A minibinder against the transcriptional regulator SarZ, mutation by mutation

The starting design was a 67-residue minibinder that laid two helices and a leading loop against a largely helical face of SarZ, a bacterial helix-turn-helix regulator. All structures and binding changes described here were computational predictions, not observations.

Target sequence: MELKKTVDFHIKSTWHAITRMYNNIASKYDISQTIGYVLINIAKEGTPATKIAPLMGMEPTSLSRLLKNIEAKGLIYRKGDEDDKRIVRIYLTDEGIAKRKIAKQTILNFNEKLMQRLSNEDVKHMVKVFDIIKQCVHDEIGENINDLENNN

Starting design: QKFSLEDFDVDSDDDMEDIKEFAEYLVKKLEEHNGTKFTPEEAEKIKELFVAMLALFFGMDPAAVNQ

Backbone model:
């Protein structure tokens, strides 16, 4: 059996192609896709540094290194929480806000263009295929898949 | 009702609502482009898929968005 004929291979390959596309676009604005994701997950009122890693599914040490890089680019700053100074909140700079907007617009624009190339039948089949895949995963793992989908 | 990218506020602090509104927009654009409508059940399932997909591209945990 050829691995290039598996569903897993095609899903992973397509994700990598989309990721490369987003990184190519992001580089024009002196950021990466990953930096764009962090900026998107910072609220205008600031976000506690401890809340960002879970939102993104990242390890705290990996996020800490990334935040230092983003700060060095002048896109974020840090400030103590007004109510609890032990809490460090991450805020966007004006340039960080501008880059966040570009990151969101890039994602929305690509998805709109993609949808214009799909028929309603294509989209219905896509939903069915992903529902079947999720059901097969659920059946293989049993109750653990429900915990993964609903565990916050 | 304003479901245009020109009217979509990407600076909103409510990203969950923005994602849901954009997912609804995408369903409507599909119906307009293809000249047919989904059933309500089909539209809901398609919106759920788009919300999960958009959450992933926004760097969010898809499980957290659908809650």
């Amino acid at each position: 059996m050829e691995l290039k004929k598996t569903v897993d291979f095609h899903i992973k390959s397509t994700w990598h192609a989309i990721t490369r596309m987003y990184n190519n676009i992001a580089s024009k604005y002196d950021i990466s896709q990953t930096i764009g994701y962090v900026l998107i997950n910072i609220a205008k009122e600031g976000t506690p540094a401890t809340k960002i890693a879970p939102l993104m599914g990242m390890e705290p040490t990996s996020l800490s290194r990334l935040l230092k890089n983003i700060e060095a680019k002048g896109l974020i700053y840090r400030k103590g929480d007004e109510d609890d100074k032990r809490i460090v909140r991450i805020y966007l700079t004006d340039e960080g806000i501008a880059k966040r907007k570009i990151a969101k617009q890039t994602i929305l624009n690509f998805n709109e263009k993609l949808m214009q190339r799909l028929s309603n039948e294509d989209v219905k089949h896509m939903v069915k295929v992903f529902d079947i895949i999720k059901q097969c995963v659920h059946d293989e793992i049993g109750e653990n898949i429900n915990d993964l989908e609903n565990n916050n | 009702q304003k479901f245009s990218l020109e009217d979509f506020d990407v600076d909103s602090d409510d990203d969950m609502e923005d994602i849901k509104e954009f997912a609804e927009y995408l369903v409507k654009k599909l119906e307009e482009h293809n000249g047919t409508k989904f059933t309500p059940e089909e539209a809901e399932k398609i919106k759920e898929l788009f919300v999960a997909m958009l959450a992933l591209f926004f760097g969010m945990d898809p499980a957290a968005v659908n809650q």

The binder's helices covered a hydrophobic stretch of the target that included Leu108, Met115, Val123 and Val127, while binder Asp15 paired with target Arg100 and Lys104. Each candidate was made from, and compared with, the best design so far. Below, mutated residues are always the binder's, and the residues they touch are the target's.

The first candidate carried Leu30Glu, Phe38Leu and Gln67Thr. Leu30 had rested against Met115 and Val123, and Phe38 against Asn120 and Lys124; Gln67 had no lasting contact. Predicted binding was reduced, and the binder could not be placed reliably. A charge in a hydrophobic patch was a plausible cause, though not an isolated one.

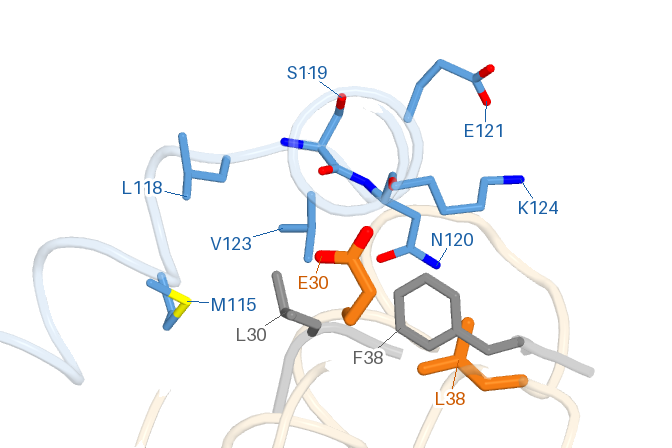
Leu30Glu and Phe38Leu, laid onto the earlier pose near Met115, Val123 and Lys124, with old side chains gray, new ones orange and target residues blue. Each close-up shows one of several predicted models, with close polar atoms joined by dashes; the text goes by what most predictions agree on, which may be fewer bonds.

Next came Leu5Ile and Asp11Glu. Leu5 had touched Leu108, while Asp11 had no regular partner. Predicted binding was essentially unchanged. Ile5 reached Leu108 and Asn109, and Glu11 only grazed the target, as might suit such conservative swaps.

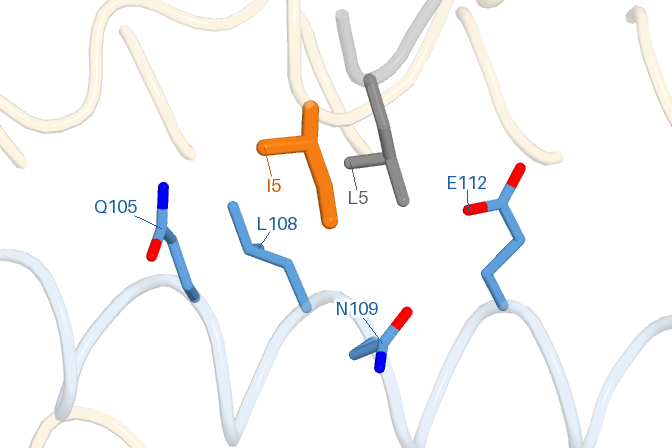
Leu5Ile beside target Leu108 and Asn109.

Ser12Pro and Asn34Ser altered a residue that skimmed Lys104 and one that hydrogen-bonded to Asn120 and the Leu118 backbone. The candidate was expected to bind about as well. Pro12 settled against Asn41, Ile42, Ala43 and Arg100, but Ser34 kept only the Asn120 bond, so gains and losses may have cancelled.

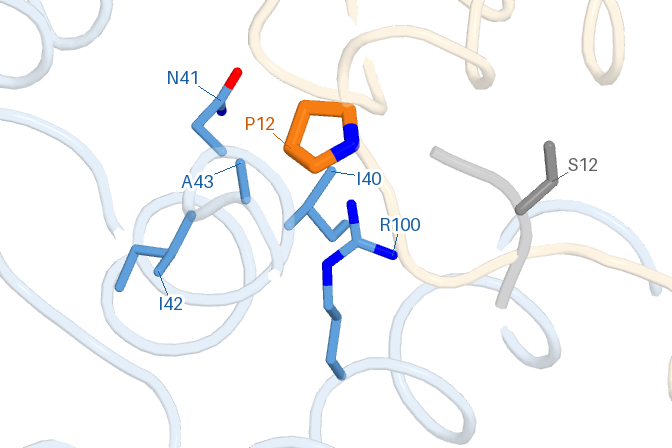
Ser12Pro near target Asn41, Ala43 and Arg100, with the old binder laid onto the new pose.

Val10Phe and Asp13Asn followed. Val10 had touched Lys101, and Asp13 lay against Lys44, near the like charge of Glu45. There was no clear predicted change. Phe10 reached Lys104, Gln105 and Leu108, and Asn13 hydrogen-bonded to Glu45, but binder Phe8 lost Leu108, perhaps offsetting this.

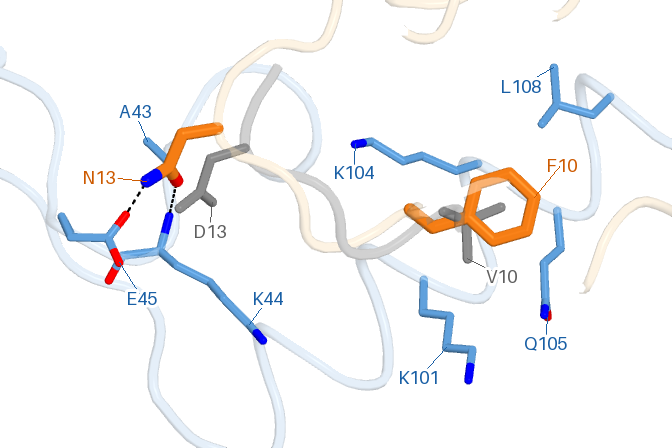
Val10Phe and Asp13Asn with target Lys44, Glu45, Lys104 and Leu108.

Leu5Ala and Leu49Phe changed the loop leucine on Leu108 and a second-helix leucine on Met126 and Val127. This was a predicted gain, and both mutations were carried forward. Ala5 touched Leu108, Asn109 and Glu112, its backbone hydrogen-bonding to Gln105 and Glu112, while Phe49 extended to Phe130. The small residue probably let the loop approach, and the ring probably filled more hydrophobic surface, but their shares could not be separated.

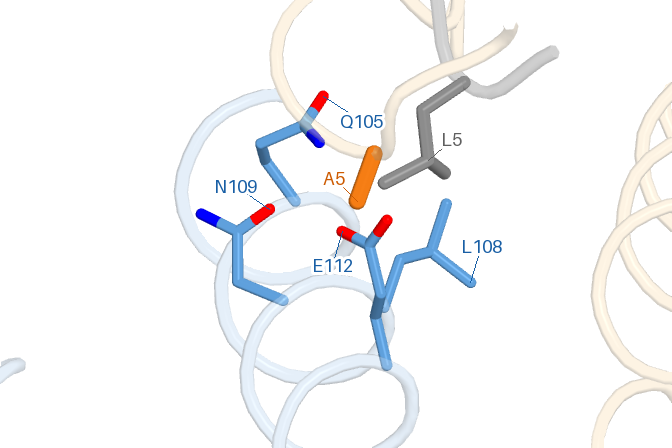
Leu5Ala among target Gln105, Leu108, Asn109 and Glu112.

The next candidate combined Ser4Tyr, Glu6Met and Phe49Met. Ser4 had brushed Glu112, Glu6 had brushed Gln105 and Asn109, and Phe49 had spanned Met126, Val127 and Phe130. It was expected to be a weaker binder. Met49 missed Phe130 and binder Ala5 lost its backbone hydrogen bonds; either could explain the decline.

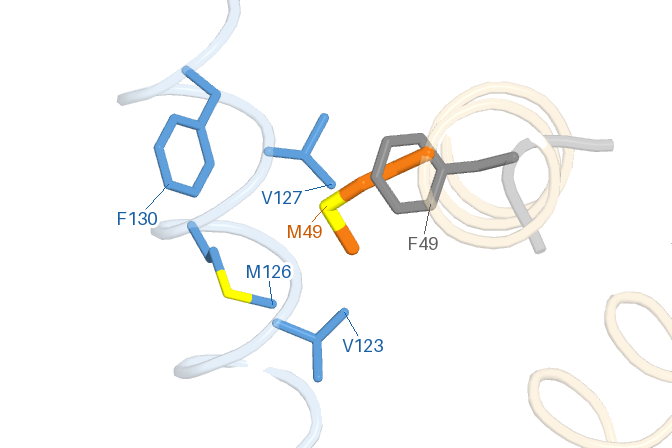
Phe49Met near target Met126, Val127 and Phe130.

Ala5Phe, at the loop position bonded to Gln105 and Glu112, was paired with Glu48Lys, which had no steady partner. The pair was predicted to impair binding. Phe5 still touched Leu108 and Glu112 but without the backbone bonds, suggesting that bulk held the loop away.

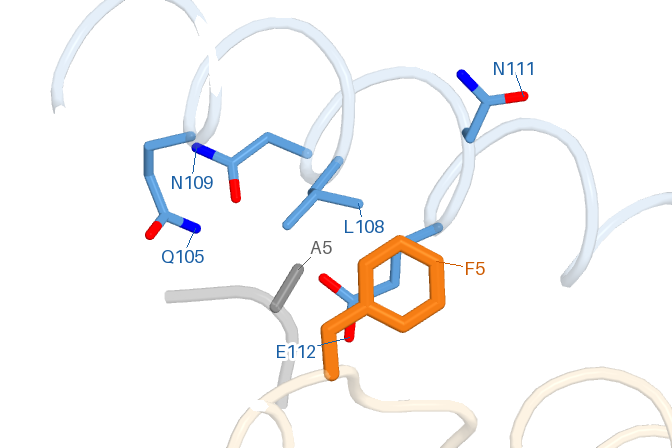
Ala5Phe beside target Gln105, Leu108 and Glu112.

Phe49Met returned with Phe50Tyr, altering the ring that reached Phe130 and its neighbour on Met115. The result was a predicted loss, with no dependable pose. Giving up one ring and bringing a hydroxyl into hydrophobic surroundings could each have contributed.

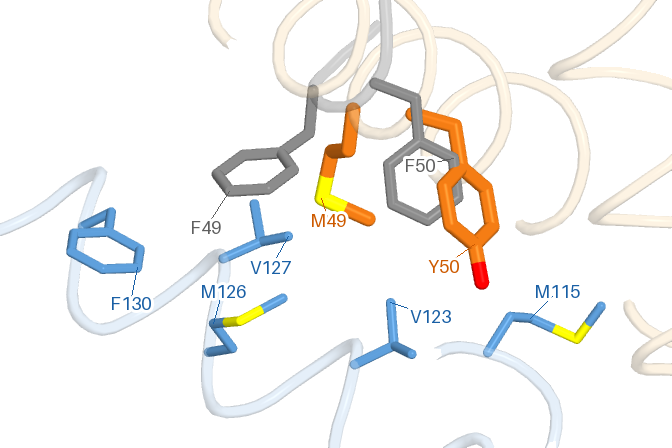
Phe49Met and Phe50Tyr near target Met115, Val123 and Phe130.

Asp11Lys and Leu54Phe came next. Asp11 now formed a salt bridge with Arg100 and touched Lys101, while Leu54 grazed Ile107 and Leu108. Predicted binding fell. Phe54 met Ile107 and Asn111, but Lys11 lost contact, probably repelled by that basic patch, and binder Ala5 slipped from Leu108 and Glu112.

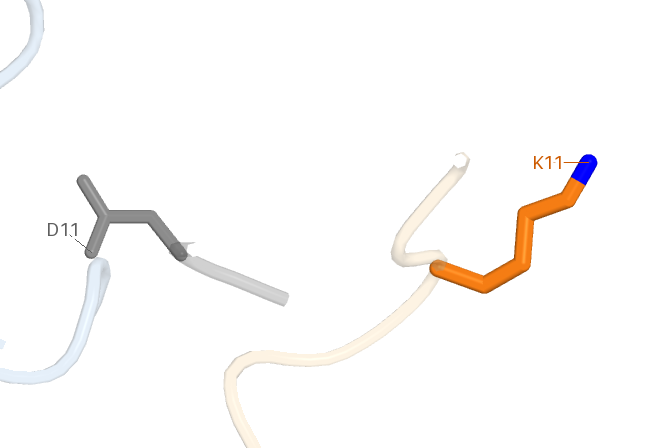
Asp11Lys, with the old binder laid onto the new pose and no target residue close enough to draw.

Glu42Ala and Phe49Val replaced the salt-bridge partner of Lys124 and the ring on Met126, Val127 and Phe130. A weaker binder was expected, and its placement was uncertain. Alanine cannot pair with lysine, and valine was probably too short to reach Phe130.

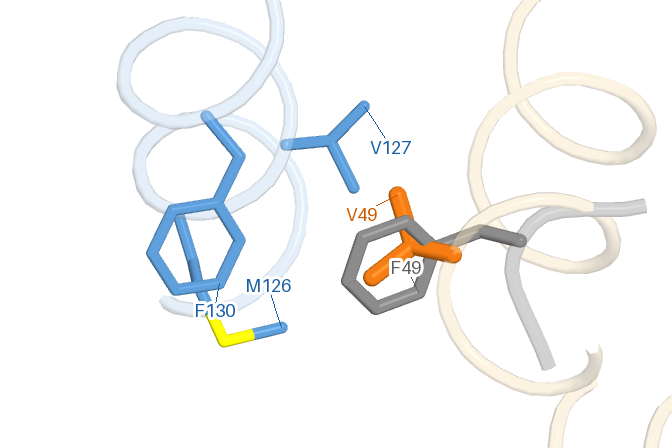
Phe49Val near target Met126, Val127 and Phe130.

Glu31Asn and Glu42Gln involved a glutamate at the edge of Asn120 and, again, the partner of Lys124. Predicted binding was reduced, without a trustworthy pose. Glutamine keeps glutamate's shape but not its charge, so this hinted that the salt bridge mattered, although position 42 was never changed alone.

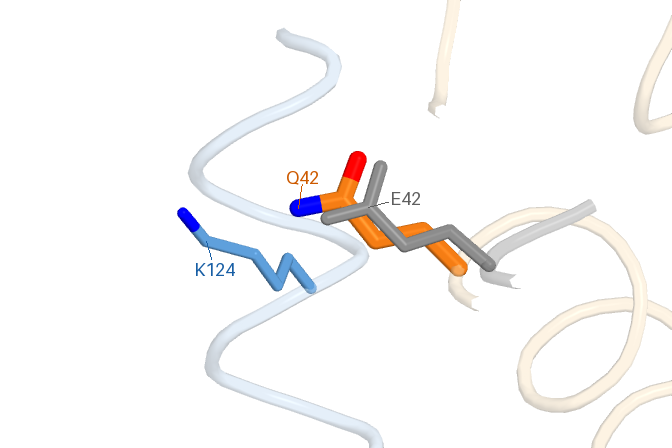
Glu42Gln beside target Lys124.

His33Asn and Thr36Glu lay around the end of the first helix, where His33 hydrogen-bonded to the Gln116 backbone and Thr36 to Asn120. Predicted binding was greatly improved, and both mutations were kept. Yet Asn33 only skimmed Gln116, and Glu36 retained just a backbone bond to Asn120, so local contacts did not explain the gain. Farther away, binder Ser12 and Asp13 gained hydrogen bonds to Lys104 and the Lys44 backbone, respectively.

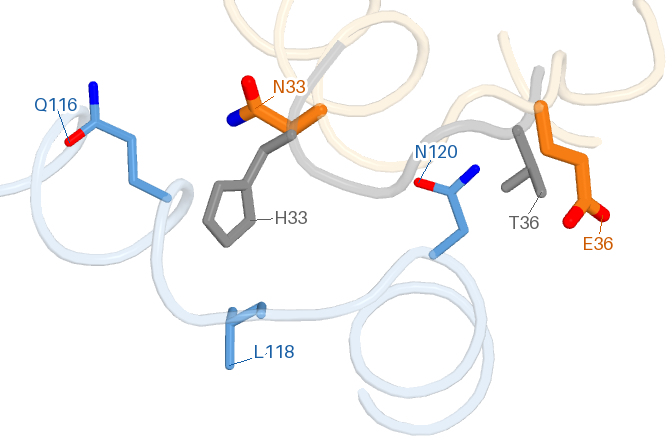
Thr36Glu and His33Asn near target Gln116, Leu118 and Asn120.

Phe8Asn and Phe58His exchanged two phenylalanines. Phe8 had lightly touched Gln105 and Leu108, whereas Phe58 nestled among Ile40, Lys104, Ile107 and Leu108. The predicted loss was large. Asn8 made no lasting contact, His58 lost Ile107 and Leu108, and binder Ala5 lost its backbone bonds. The smaller, more polar histidine probably suited that hydrophobic site poorly.

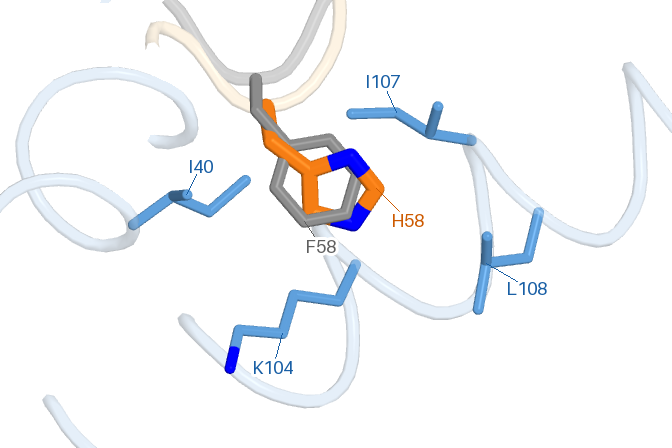
Phe58His among target Ile40, Lys104, Ile107 and Leu108.

Val10Ala and Phe50Arg changed residues lying on Lys101 and Lys104, and on Met115 and Val123, respectively. This candidate was expected to be a much weaker binder. Ala10 kept its backbone bond to Lys104, while Arg50 hydrogen-bonded to Asn111 but left Val123. A charge in the hydrophobic centre seemed the likelier culprit.

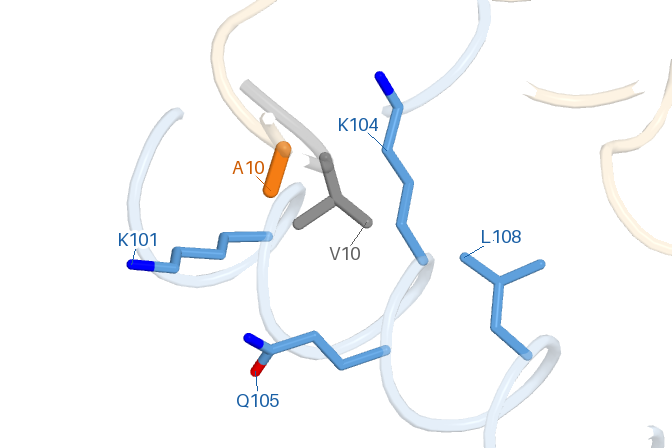
Val10Ala near target Lys101 and Lys104.

Asp18Leu, Leu30Val and Phe57Gly were tried together. Asp18 had no steady partner, Leu30 lay on Met115 and Val123, and Phe57 touched Trp15, Ile18, Tyr22 and Ile107. The trio was predicted to improve binding and was carried forward. Leu18 grazed Lys104 and Leu108, Val30 met Asn120 and Val123, and Gly57 only brushed Tyr37 and Ile107. Binder Leu26 also gained Asn111, and binder Phe38 gained Val123. The helices may have seated better, but the contacts did not show why losing Phe57 was tolerated.

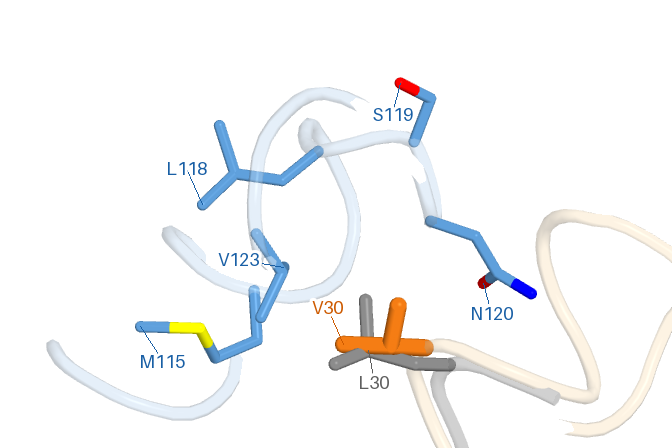
Leu30Val near target Met115, Asn120 and Val123.

Glu6Lys and Phe22Tyr followed. Glu6 now touched Gln105 and hydrogen-bonded to Asn109, and Phe22 rested on Leu108. Predicted binding was reduced. Tyr22 added a hydrogen bond to the Leu108 backbone, but Lys6 lost Asn109 and binder Ala5 no longer lay against Glu112, suggesting a loosened loop.

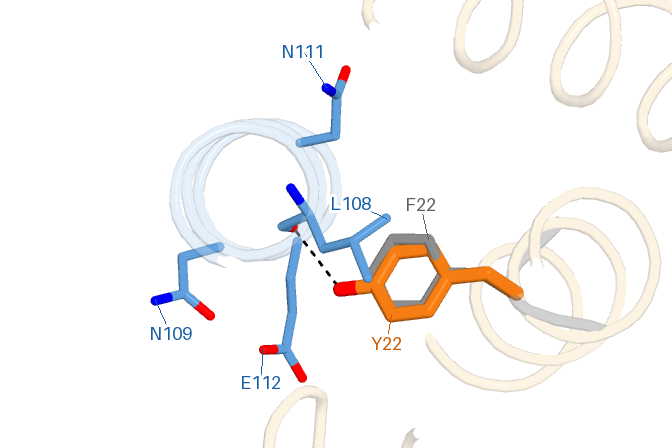
Phe22Tyr beside target Leu108 and Glu112.

Ala5Gly and Leu56Ala changed the alanine seated on Leu108, Asn109 and Glu112, and a leucine that by then had no regular contact. A loss was predicted. Gly5 came away from the target, and binder Glu6 lost Gln105 and Asn109. Without the methyl group, the loop was probably too flexible to stay seated.

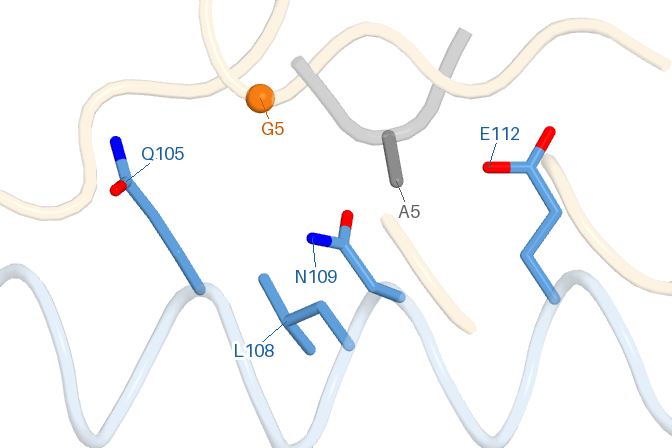
Ala5Gly near target Gln105, Leu108, Asn109 and Glu112.

The best design overall carried Leu5Ala, Asp18Leu, Leu30Val, His33Asn, Thr36Glu, Leu49Phe and Phe57Gly. It had a confidently modelled interface and was expected to be a far stronger binder than the start.

Final design: QKFSAEDFDVDSDDDMELIKEFAEYLVKKVEENNGEKFTPEEAEKIKEFFVAMLALGFGMDPAAVNQ

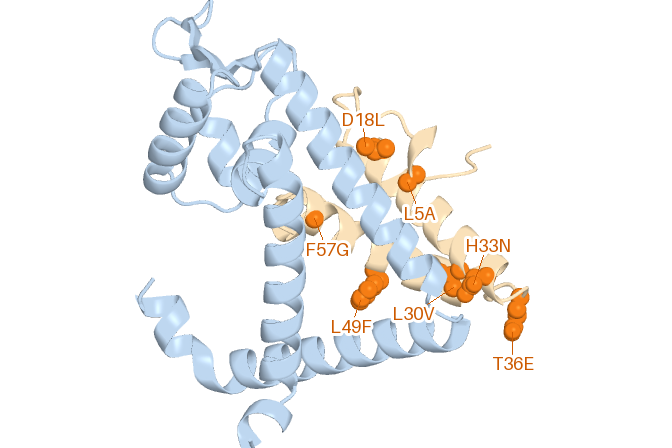
The whole final complex, with the target pale blue, the binder pale orange and side chains that differ from the start as orange spheres.

Because mutations always came in groups, the lessons for single positions remained inferences. The predictions favored a hydrophobic centre on the binder: Phe58 against target Ile40, Ile107 and Leu108, Phe50 against Met115 and Val123, Phe49 reaching Phe130, and a nonpolar residue at position 30. Around it, they favored alanine at binder position 5, with its backbone bonded to target Gln105 and Glu112, and acidic residues at positions 6, 11 and 42, facing target Asn109, the basic patch around Lys101, and Lys124. They also favored Asn33 and Glu36 together, for unclear reasons. They disfavored polar or charged groups in the centre, smaller residues at position 49, glycine or phenylalanine at position 5, and neutralizing Glu42 or reversing the charge of Glu6 or Asp11.